# Substitutions in a nanobody against muconolactone Delta-isomerase

The target was muconolactone Delta-isomerase from Actinomycetes.

Target sequence: MEFLVHIEVNWPPDGDPDERRRLAEAEMARGKELAQAGLMKRLWRIPGRWANWGLWEAPDATALHDAVASLPLWPWMTVEVHPVAVHPNDPPGYMS

Starting nanobody, numbered sequentially along the chain: QVQLQESGGGLVQAGESLRLSCAASGGTSDVFYMGWFRQAPGKEREFVASIFLRGGATYAMDFVKGRFTISRDNSKNTLYLQMNSLKPEDTAVYYCAALTKYPPGLGGEPSLYWGQGTQVTVSS

Structure prediction before any mutation:
């Protein structure tokens, strides 16, 4: 199944800047691992926000939740999940 | 740390079957995902199939769908890949992989762990 996932990071204004940097680096590394594992197919930055849209693939909602919740910044994330289905008008090759 | 050891590879003829095994040891209680990947000569490592440990949900790539079946035993320490109707293009080194959960908060190191691989060769 494919899912459109919206993630926004809500880092506290008085948070430790070194901790923020380390977590952001760990987040990037974990994102690469999830992509290698076939769980995260596309990721787009939302301009001006510490936020993204992602195209994720998982067999069900539990598997998707476990994958997203494995991200280092999970405790600070607001997450919305939108399951998507095959559409007969989907243009060939656009997302590949 | 998680350690992974693949076995069950070998030389087979097209149309035959193999069953790969992956023994997991070490800190396996934090593993939430296991998968099989393969790397053919001159190609990048590619995803084949995966299983999520909670609920047992599986996923396989279209190029192996219906031919390969991923499974795990009740001990949660051994991952299998049943490969049926093998083709010469399935020739590769097969790797087992595991993802662990990140520890809560700022501690711990997230990791994708890999085995050393097992060779599968399919002759025409």
């Amino acid at each position: 199944m494919e899912f459109l996932v919206h993630i926004e990071v809500n880092w506290p204004p008085d948070g430790d800047p070194d901790e923020r940097r380390r977590l952001a680096e760990a987040e990037m590394a974990r994102g690469k691992e999830l992509a290698q594992a076939g769980l995260m197919k596309r990721l787009w930055r939302i301009p001006g926000r510490w936020a993204n849209w992602g195209l994720w693939e998982a067999p069900d909602a539990t598997a998707l939740h476990d994958a997203v919740a494995s991200l280092p910044l999970w405790p600070w994330m607001t997450v919305e999940v939108h399951p998507v289905a095959v559409h007969p008008n989907d243009p060939p090759g656009y997302m590949s | 740390q998680v350690q992974l050891q693949e076995s069950g590879g070998g030389l087979v003829q097209a149309g035959e079957s193999l069953r790969l095994s992956c023994a997991a040891s070490g800190g396996t209680s934090d593993v939430f995902y296991m998968g099989w990947f393969r790397q053919a000569p001159g190609k990048e490592r590619e995803f084949v199939a995966s299983i999520f440990l909670r609920g047992g949900a599986t996923y396989a790539m279209d190029f192996v769908k219906g031919r390969f079946t991923i499974s795990r035993d009740n001990s949660k320490n051994t991952l299998y890949l049943q490969m049926n109707s093998l083709k010469p293009e399935d020739t590769a080194v097969y790797y087992c992989a595991a993802l662990t959960k990140y520890p809560p908060g700022l501690g711990g190191e997230p990791s994708l762990y890999w085995g050393q691989g097992t060779q599968v060769t399919v002759s025409s």

All structures and outcomes here were predicted by computer, and none was measured in an experiment.

## CDR2 and CDR3

The first mutant, R54Y in the binder's CDR2, ranked lower than the starting design. It exchanged a positive charge for an aromatic ring, but neither protein could be placed reliably on the target, so no contact explained the drop.

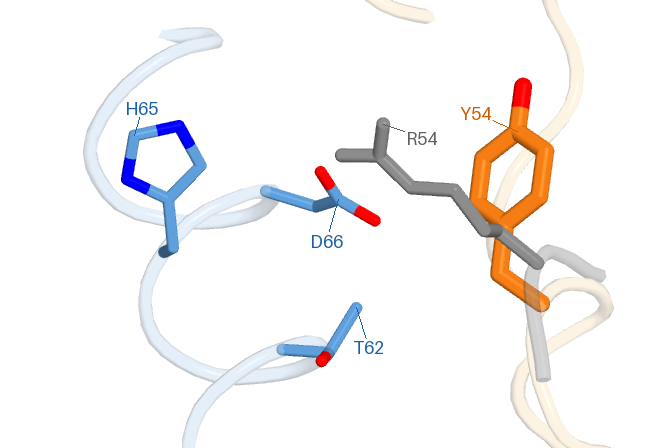
R54Y near target Thr62, His65 and Asp66, with the old side chain gray, the new one orange and target residues blue. The close-ups each come from a single predicted structure, whose polar contacts are dashed; the text follows the consensus of the predictions, so the two can differ.

R54L with L99N in CDR3 was also predicted to bind worse. One loop lost a charge and the other gained a polar amide, and the placement stayed uncertain.

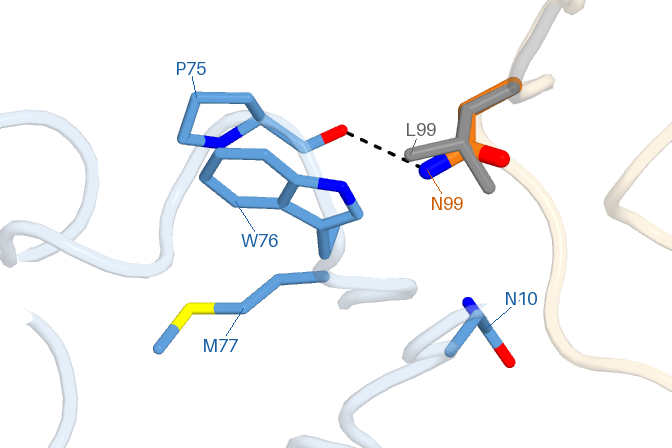
L99N near target Asn10, Pro75, Trp76 and Met77, with the old binder laid onto the new pose.

F52A with P110I scored below the start. It removed an aromatic ring from CDR2 and a backbone constraint from CDR3, either of which might have mattered.

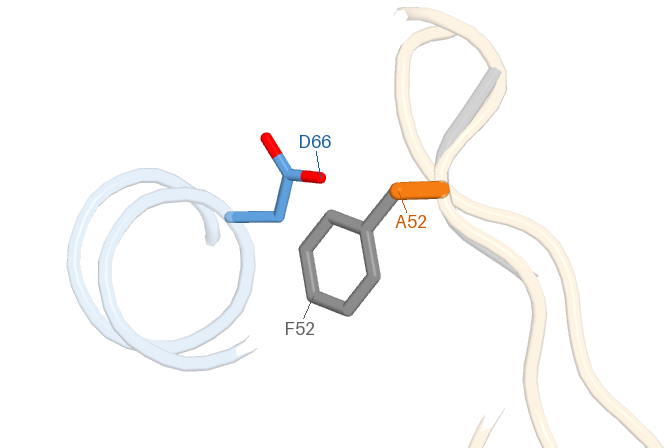
F52A near target Asp66, with the old binder superposed on the new pose.

Pairing R54Y with Y102E gave an expected weaker binder. All three mutants lacking the binder's Arg54 had fallen behind, hinting that the arginine was useful.

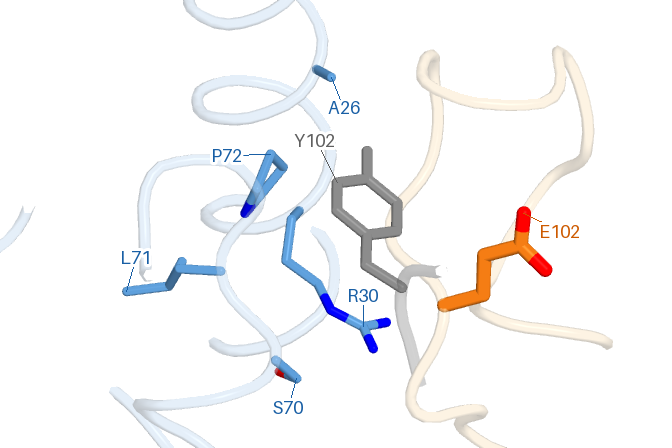
Y102E near target Arg30, Ser70 and Pro72.

Y59D with Y102D ranked about level with the start. Replacing two tyrosines with small acids brought neither a clear penalty nor a defined binding mode, and the start remained the working design.

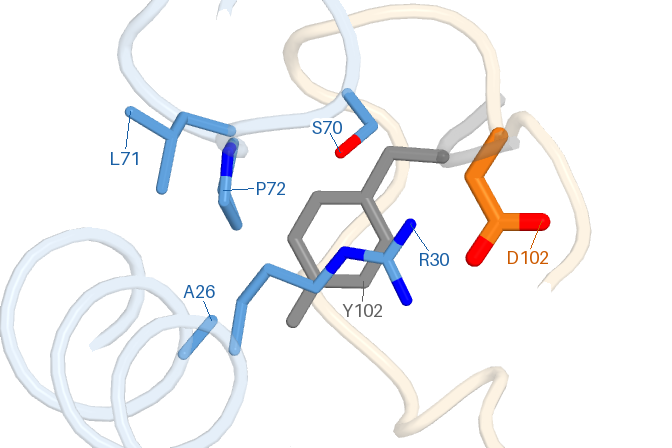
Y102D near target Arg30, Ser70 and Pro72.

The combination of F52K, L99Y, Y102V and S111Y was inferior by the score. CDR2 gained a charge and CDR3 had its rings redistributed, but without a dependable pose the effects could not be separated.

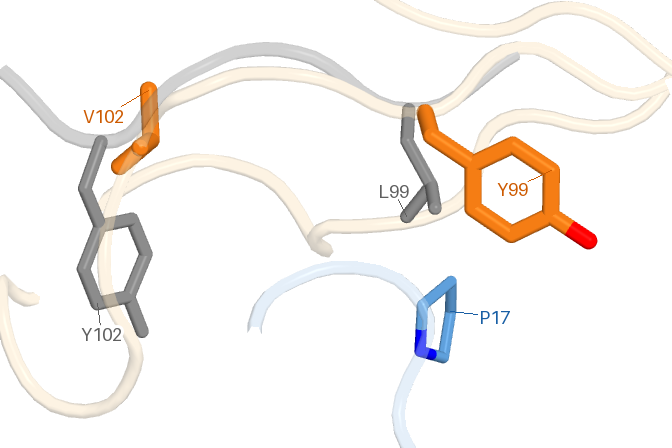
L99Y and Y102V near target Pro17, with the old binder overlaid on the new pose.

## The three loops

Y33E in CDR1, together with F52W, Y59W and L99W, ranked lower. An acid and three bulky indole rings left the binder's position unresolved.

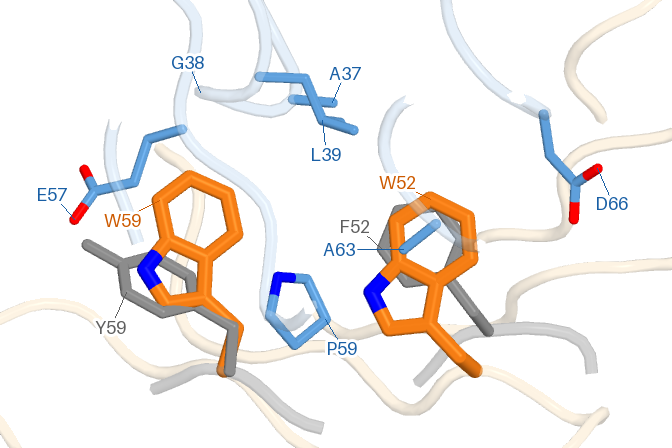
F52W and Y59W near target Leu39, Glu57, Pro59 and Ala63.

F32H with Y102D was predicted to bind worse. Y102D had also appeared in the level mutant, which cast some suspicion on the more polar ring at binder position 32, although F32H was never tested alone.

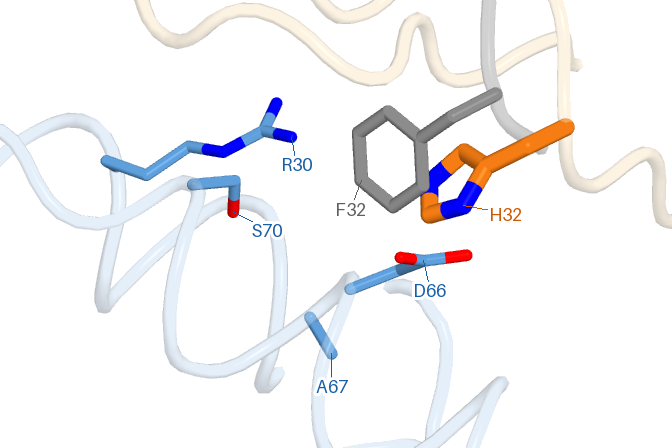
F32H near target Arg30, Asp66, Ala67 and Ser70.

T100D with K101W scored below the working design. This stretch of CDR3 became more negative and bulkier, with no trustworthy contacts to interpret.

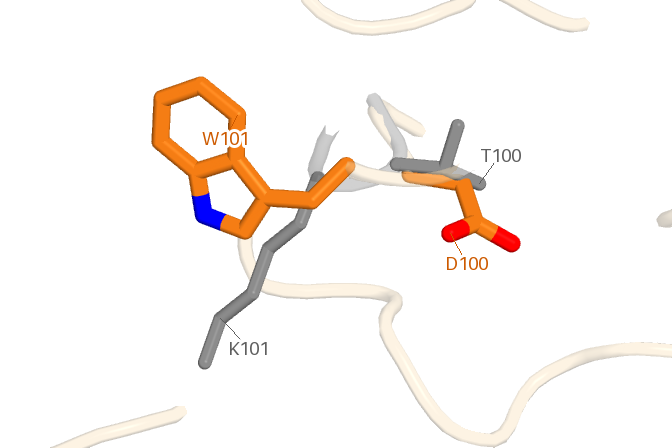
T100D and K101W, with the old binder laid onto the new pose and no target residue close enough to draw.

A mutant carrying Y33R, Y59R, L99N and L112K was expected to be a weaker binder. Trading aromatic and aliphatic side chains for mostly basic ones did not settle it on the target.

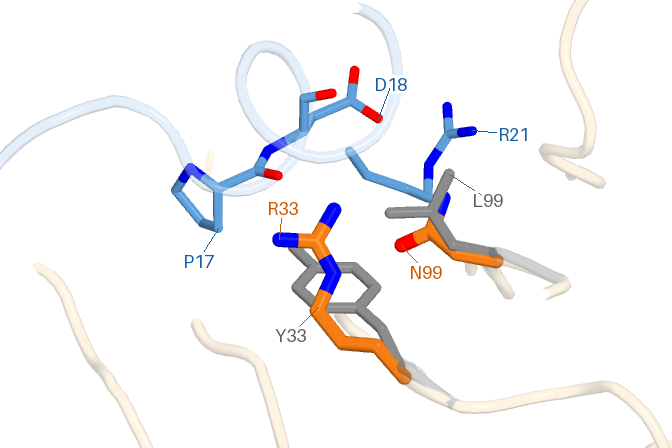
Y33R and L99N near target Pro17, Asp18 and Arg21, with the old binder superposed on the new pose.

## CDR3 and the flanks of CDR2

L112N alone ranked lower. Asparagine is close to leucine in size but polar, so hydrophobic character may have mattered here, though no reliable structure showed it.

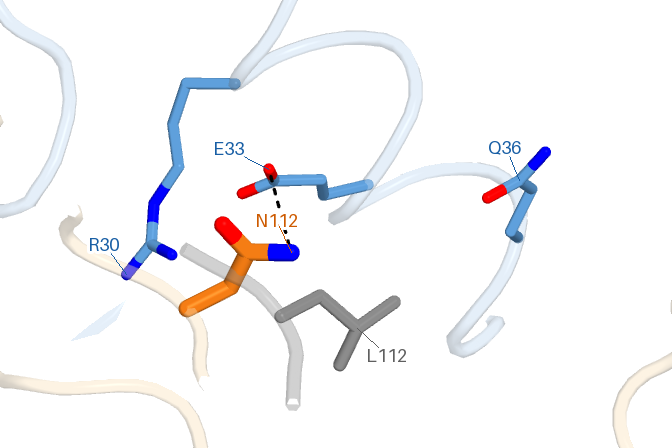
L112N near target Arg30, Glu33 and Gln36.

T58Y with S111D proved inferior by the score. Two small hydroxyl side chains gave way to a ring and an acid, and the pose remained in doubt.

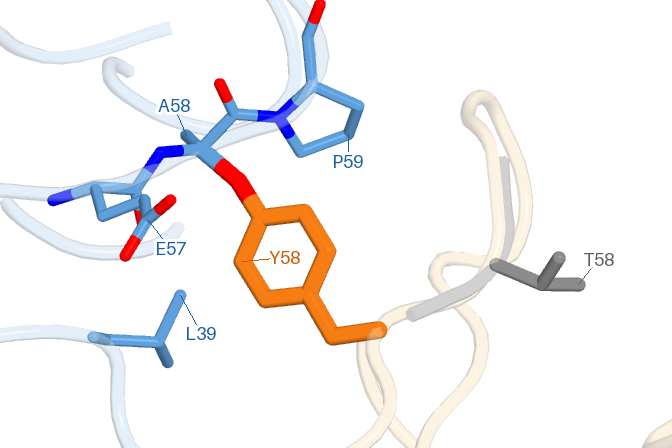
T58Y near target Leu39, Glu57, Ala58 and Pro59, with the old binder overlaid on the new pose.

A57I with L112I was predicted to bind worse. Both substitutions put branching next to the backbone, which can restrict a loop, but the cause could not be located.

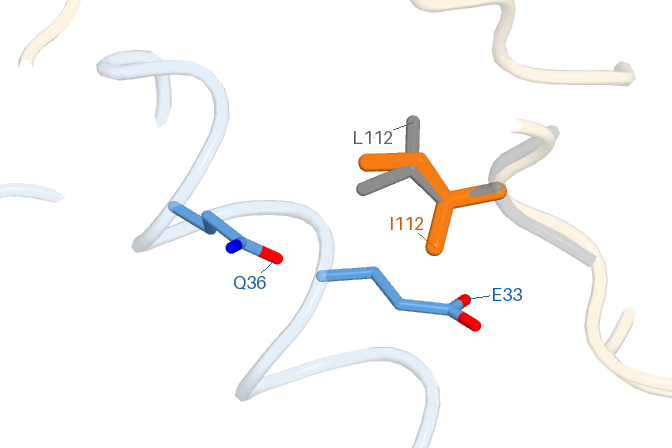
L112I near target Glu33 and Gln36.

F52Y scored below the working design. It added only a hydroxyl, suggesting that a plain nonpolar ring suited this position, although the placement was again uncertain.

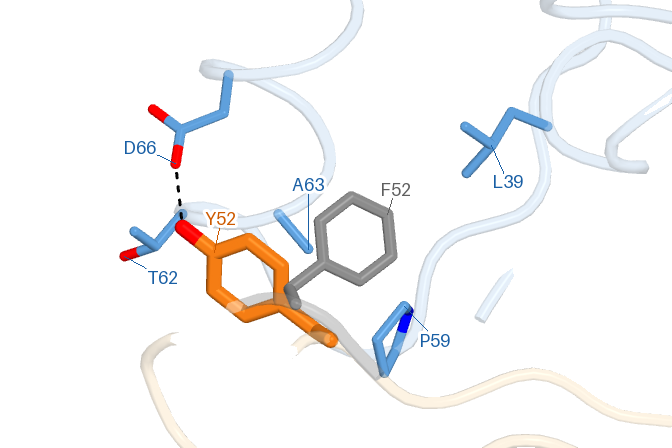
F52Y near target Leu39, Pro59, Ala63 and Asp66.

L106K in CDR3 ranked higher and became the working design. The binder now took up a definite position, yet its Lys106 made no persistent contact with the target. The benefit was presumably indirect, perhaps because lysine tolerates solvent better than leucine.

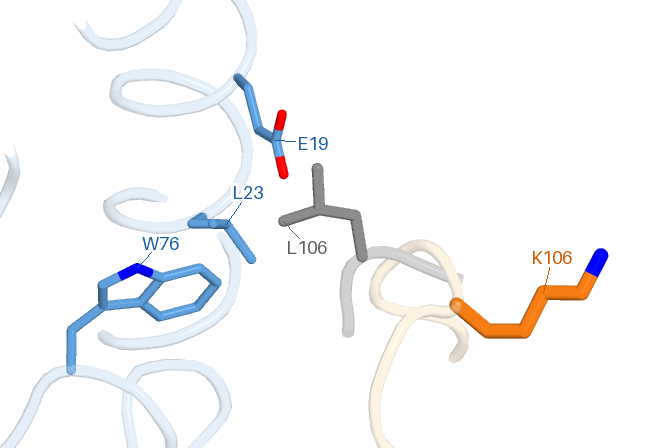
L106K near target Glu19, Leu23 and Trp76.

## Loop side chains and backbone

G55N, Y59V, T100L and G107P together were predicted to bind far better, and all were carried forward. In CDR2, Gly55 had made no lasting contact, whereas the amide of Asn55 hydrogen-bonded to target Asp60. The binder's Tyr59 had only grazed target Glu57, while the compact Val59 rested against the nonpolar ring of target Pro59.

In CDR3, Leu100 kept the backbone hydrogen bond that threonine had made to target Arg30. Pro107 gave up glycine's faint contact with target Arg22 but may have stiffened the loop. The binder's Lys101 gained a backbone hydrogen bond to Arg30, and its Pro103 packed against the same arginine. Meanwhile binder Phe32 left target Ser70, and binder Tyr102 left target Pro72. No single substitution could be credited with the gain.

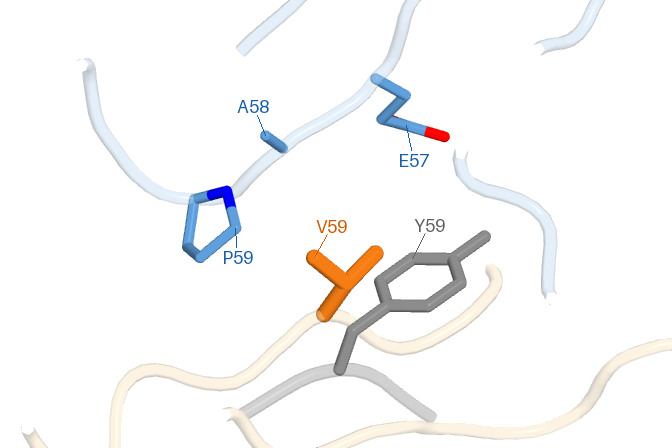
Y59V near target Glu57, Ala58 and Pro59.

N55G, V59Y, L99I and L112F ranked far lower than the new working design, and the pose became unreliable again. The first two were reversions, removing the side chains that had met target Asp60 and Pro59. Binder Leu99 had lain against target Arg30, while Leu112 had packed against target Glu33 and Gln36 and made a backbone hydrogen bond to Glu33. Altered shapes may have disturbed the fit along that helix, but the blame could not be divided, and the mutant was set aside.

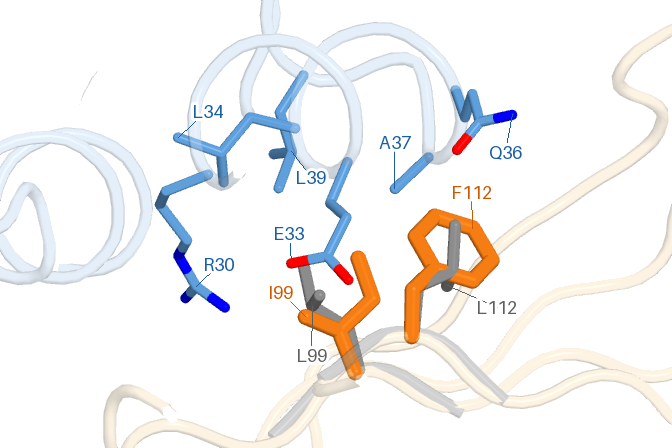
L99I and L112F near target Arg30, Glu33 and Gln36, with the mutant laid onto the earlier design's pose.

## CDR1 and neighbouring loops

F32Y with G105P was expected to be a far stronger binder and became the working design. The binder's Phe32 had packed against target Asp66 and Ala67. Tyr32 stayed against Asp66 and added a hydrogen bond to the backbone of target Ala63, plausibly through its new hydroxyl. Position 105 had no stable target contact before or after, so any contribution from proline probably came through loop shape.

The binder's Arg54 also moved its salt bridge from target Asp66 to Asp60, and its Lys101 came to lie against Asp66. The new hydrogen bond offered a reasonable explanation, but neither substitution was tested alone.

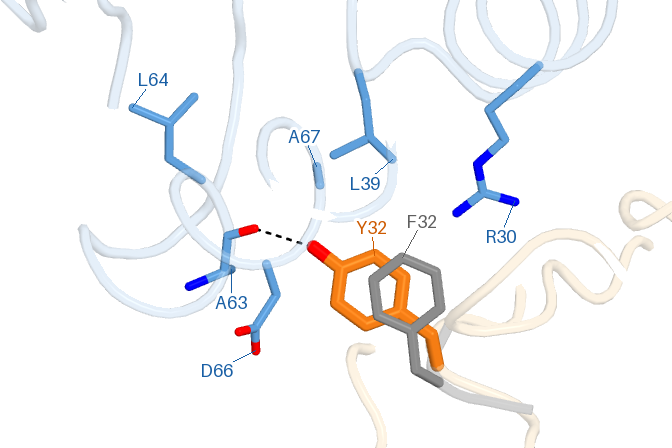
F32Y near target Ala63, Asp66 and Ala67.

Y33H scored below the working design and was not kept. The binder's Tyr33 had both packed against target Ala37 and hydrogen-bonded to its backbone. Histidine preserved the packing but lost the bond, probably because it lacks the reach of tyrosine's hydroxyl.

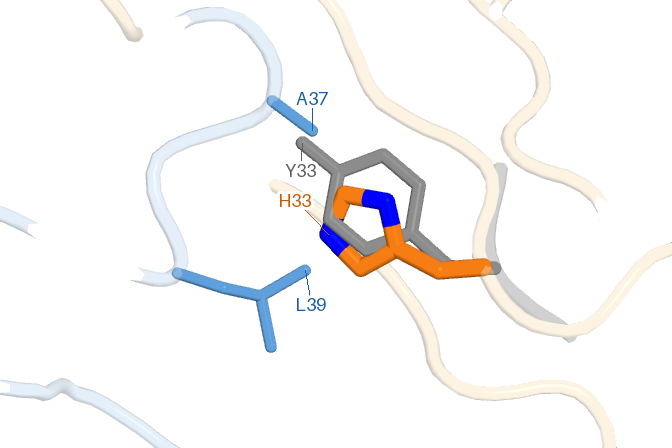
Y33H near target Ala37 and Leu39.

## What the predictions favor

The best design carried F32Y, G55N, Y59V, T100L, G105P, L106K and G107P. It ranked far higher than the start, and its interface was modelled with confidence.

Final sequence: QVQLQESGGGLVQAGESLRLSCAASGGTSDVYYMGWFRQAPGKEREFVASIFLRNGATVAMDFVKGRFTISRDNSKNTLYLQMNSLKPEDTAVYYCAALLKYPPPKPGEPSLYWGQGTQVTVSS

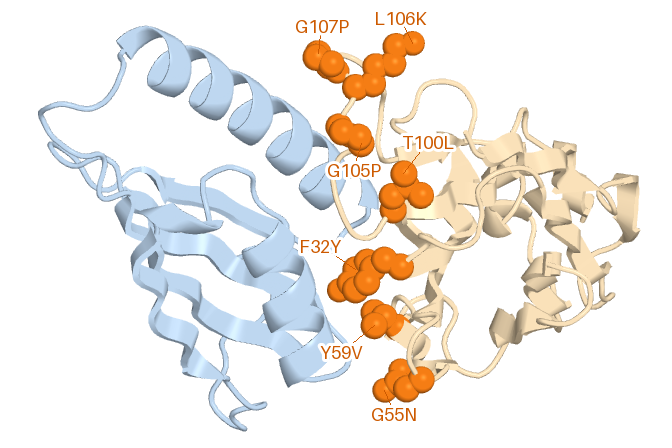
The final complex, with the target pale blue, the binder pale orange and side chains that differ from the start as orange spheres.

The predictions favored tyrosines at binder positions 32 and 33, where a ring could pack while a hydroxyl reached the target backbone at Ala63 or Ala37. Framework Phe37 added packing against target Gln36 and Ala37.

In CDR2, they favored nonpolar side chains at Phe52, Ala57 and Val59 around target Pro59, with Phe52 also covering target Leu39 and Ala63. Target Asp60 was met by a positive charge from binder Arg54 and a hydrogen bond from Asn55.

CDR3 held the target's helix largely through its backbone, with Leu100 and Lys101 bonding to target Arg30, and Ser111 and Leu112 to target Glu33. The small hydroxyl of Ser111 reached both of those target residues, while binder Tyr102 and Pro103 packed against target Ser70 and Arg30, respectively. Away from direct contact, the favored loop had lysine at 106 and prolines at 105 and 107, although only the lysine was tested alone.

The clearest substitutions to avoid were those that ranked lower by themselves: histidine at binder position 33, tyrosine at 52 or 54, and asparagine at 112. Every mutant that replaced Phe52, Arg54, Leu99 or Leu112 was predicted to bind worse, but most carried other changes and lacked a reliable pose, so these residues are best kept as a precaution.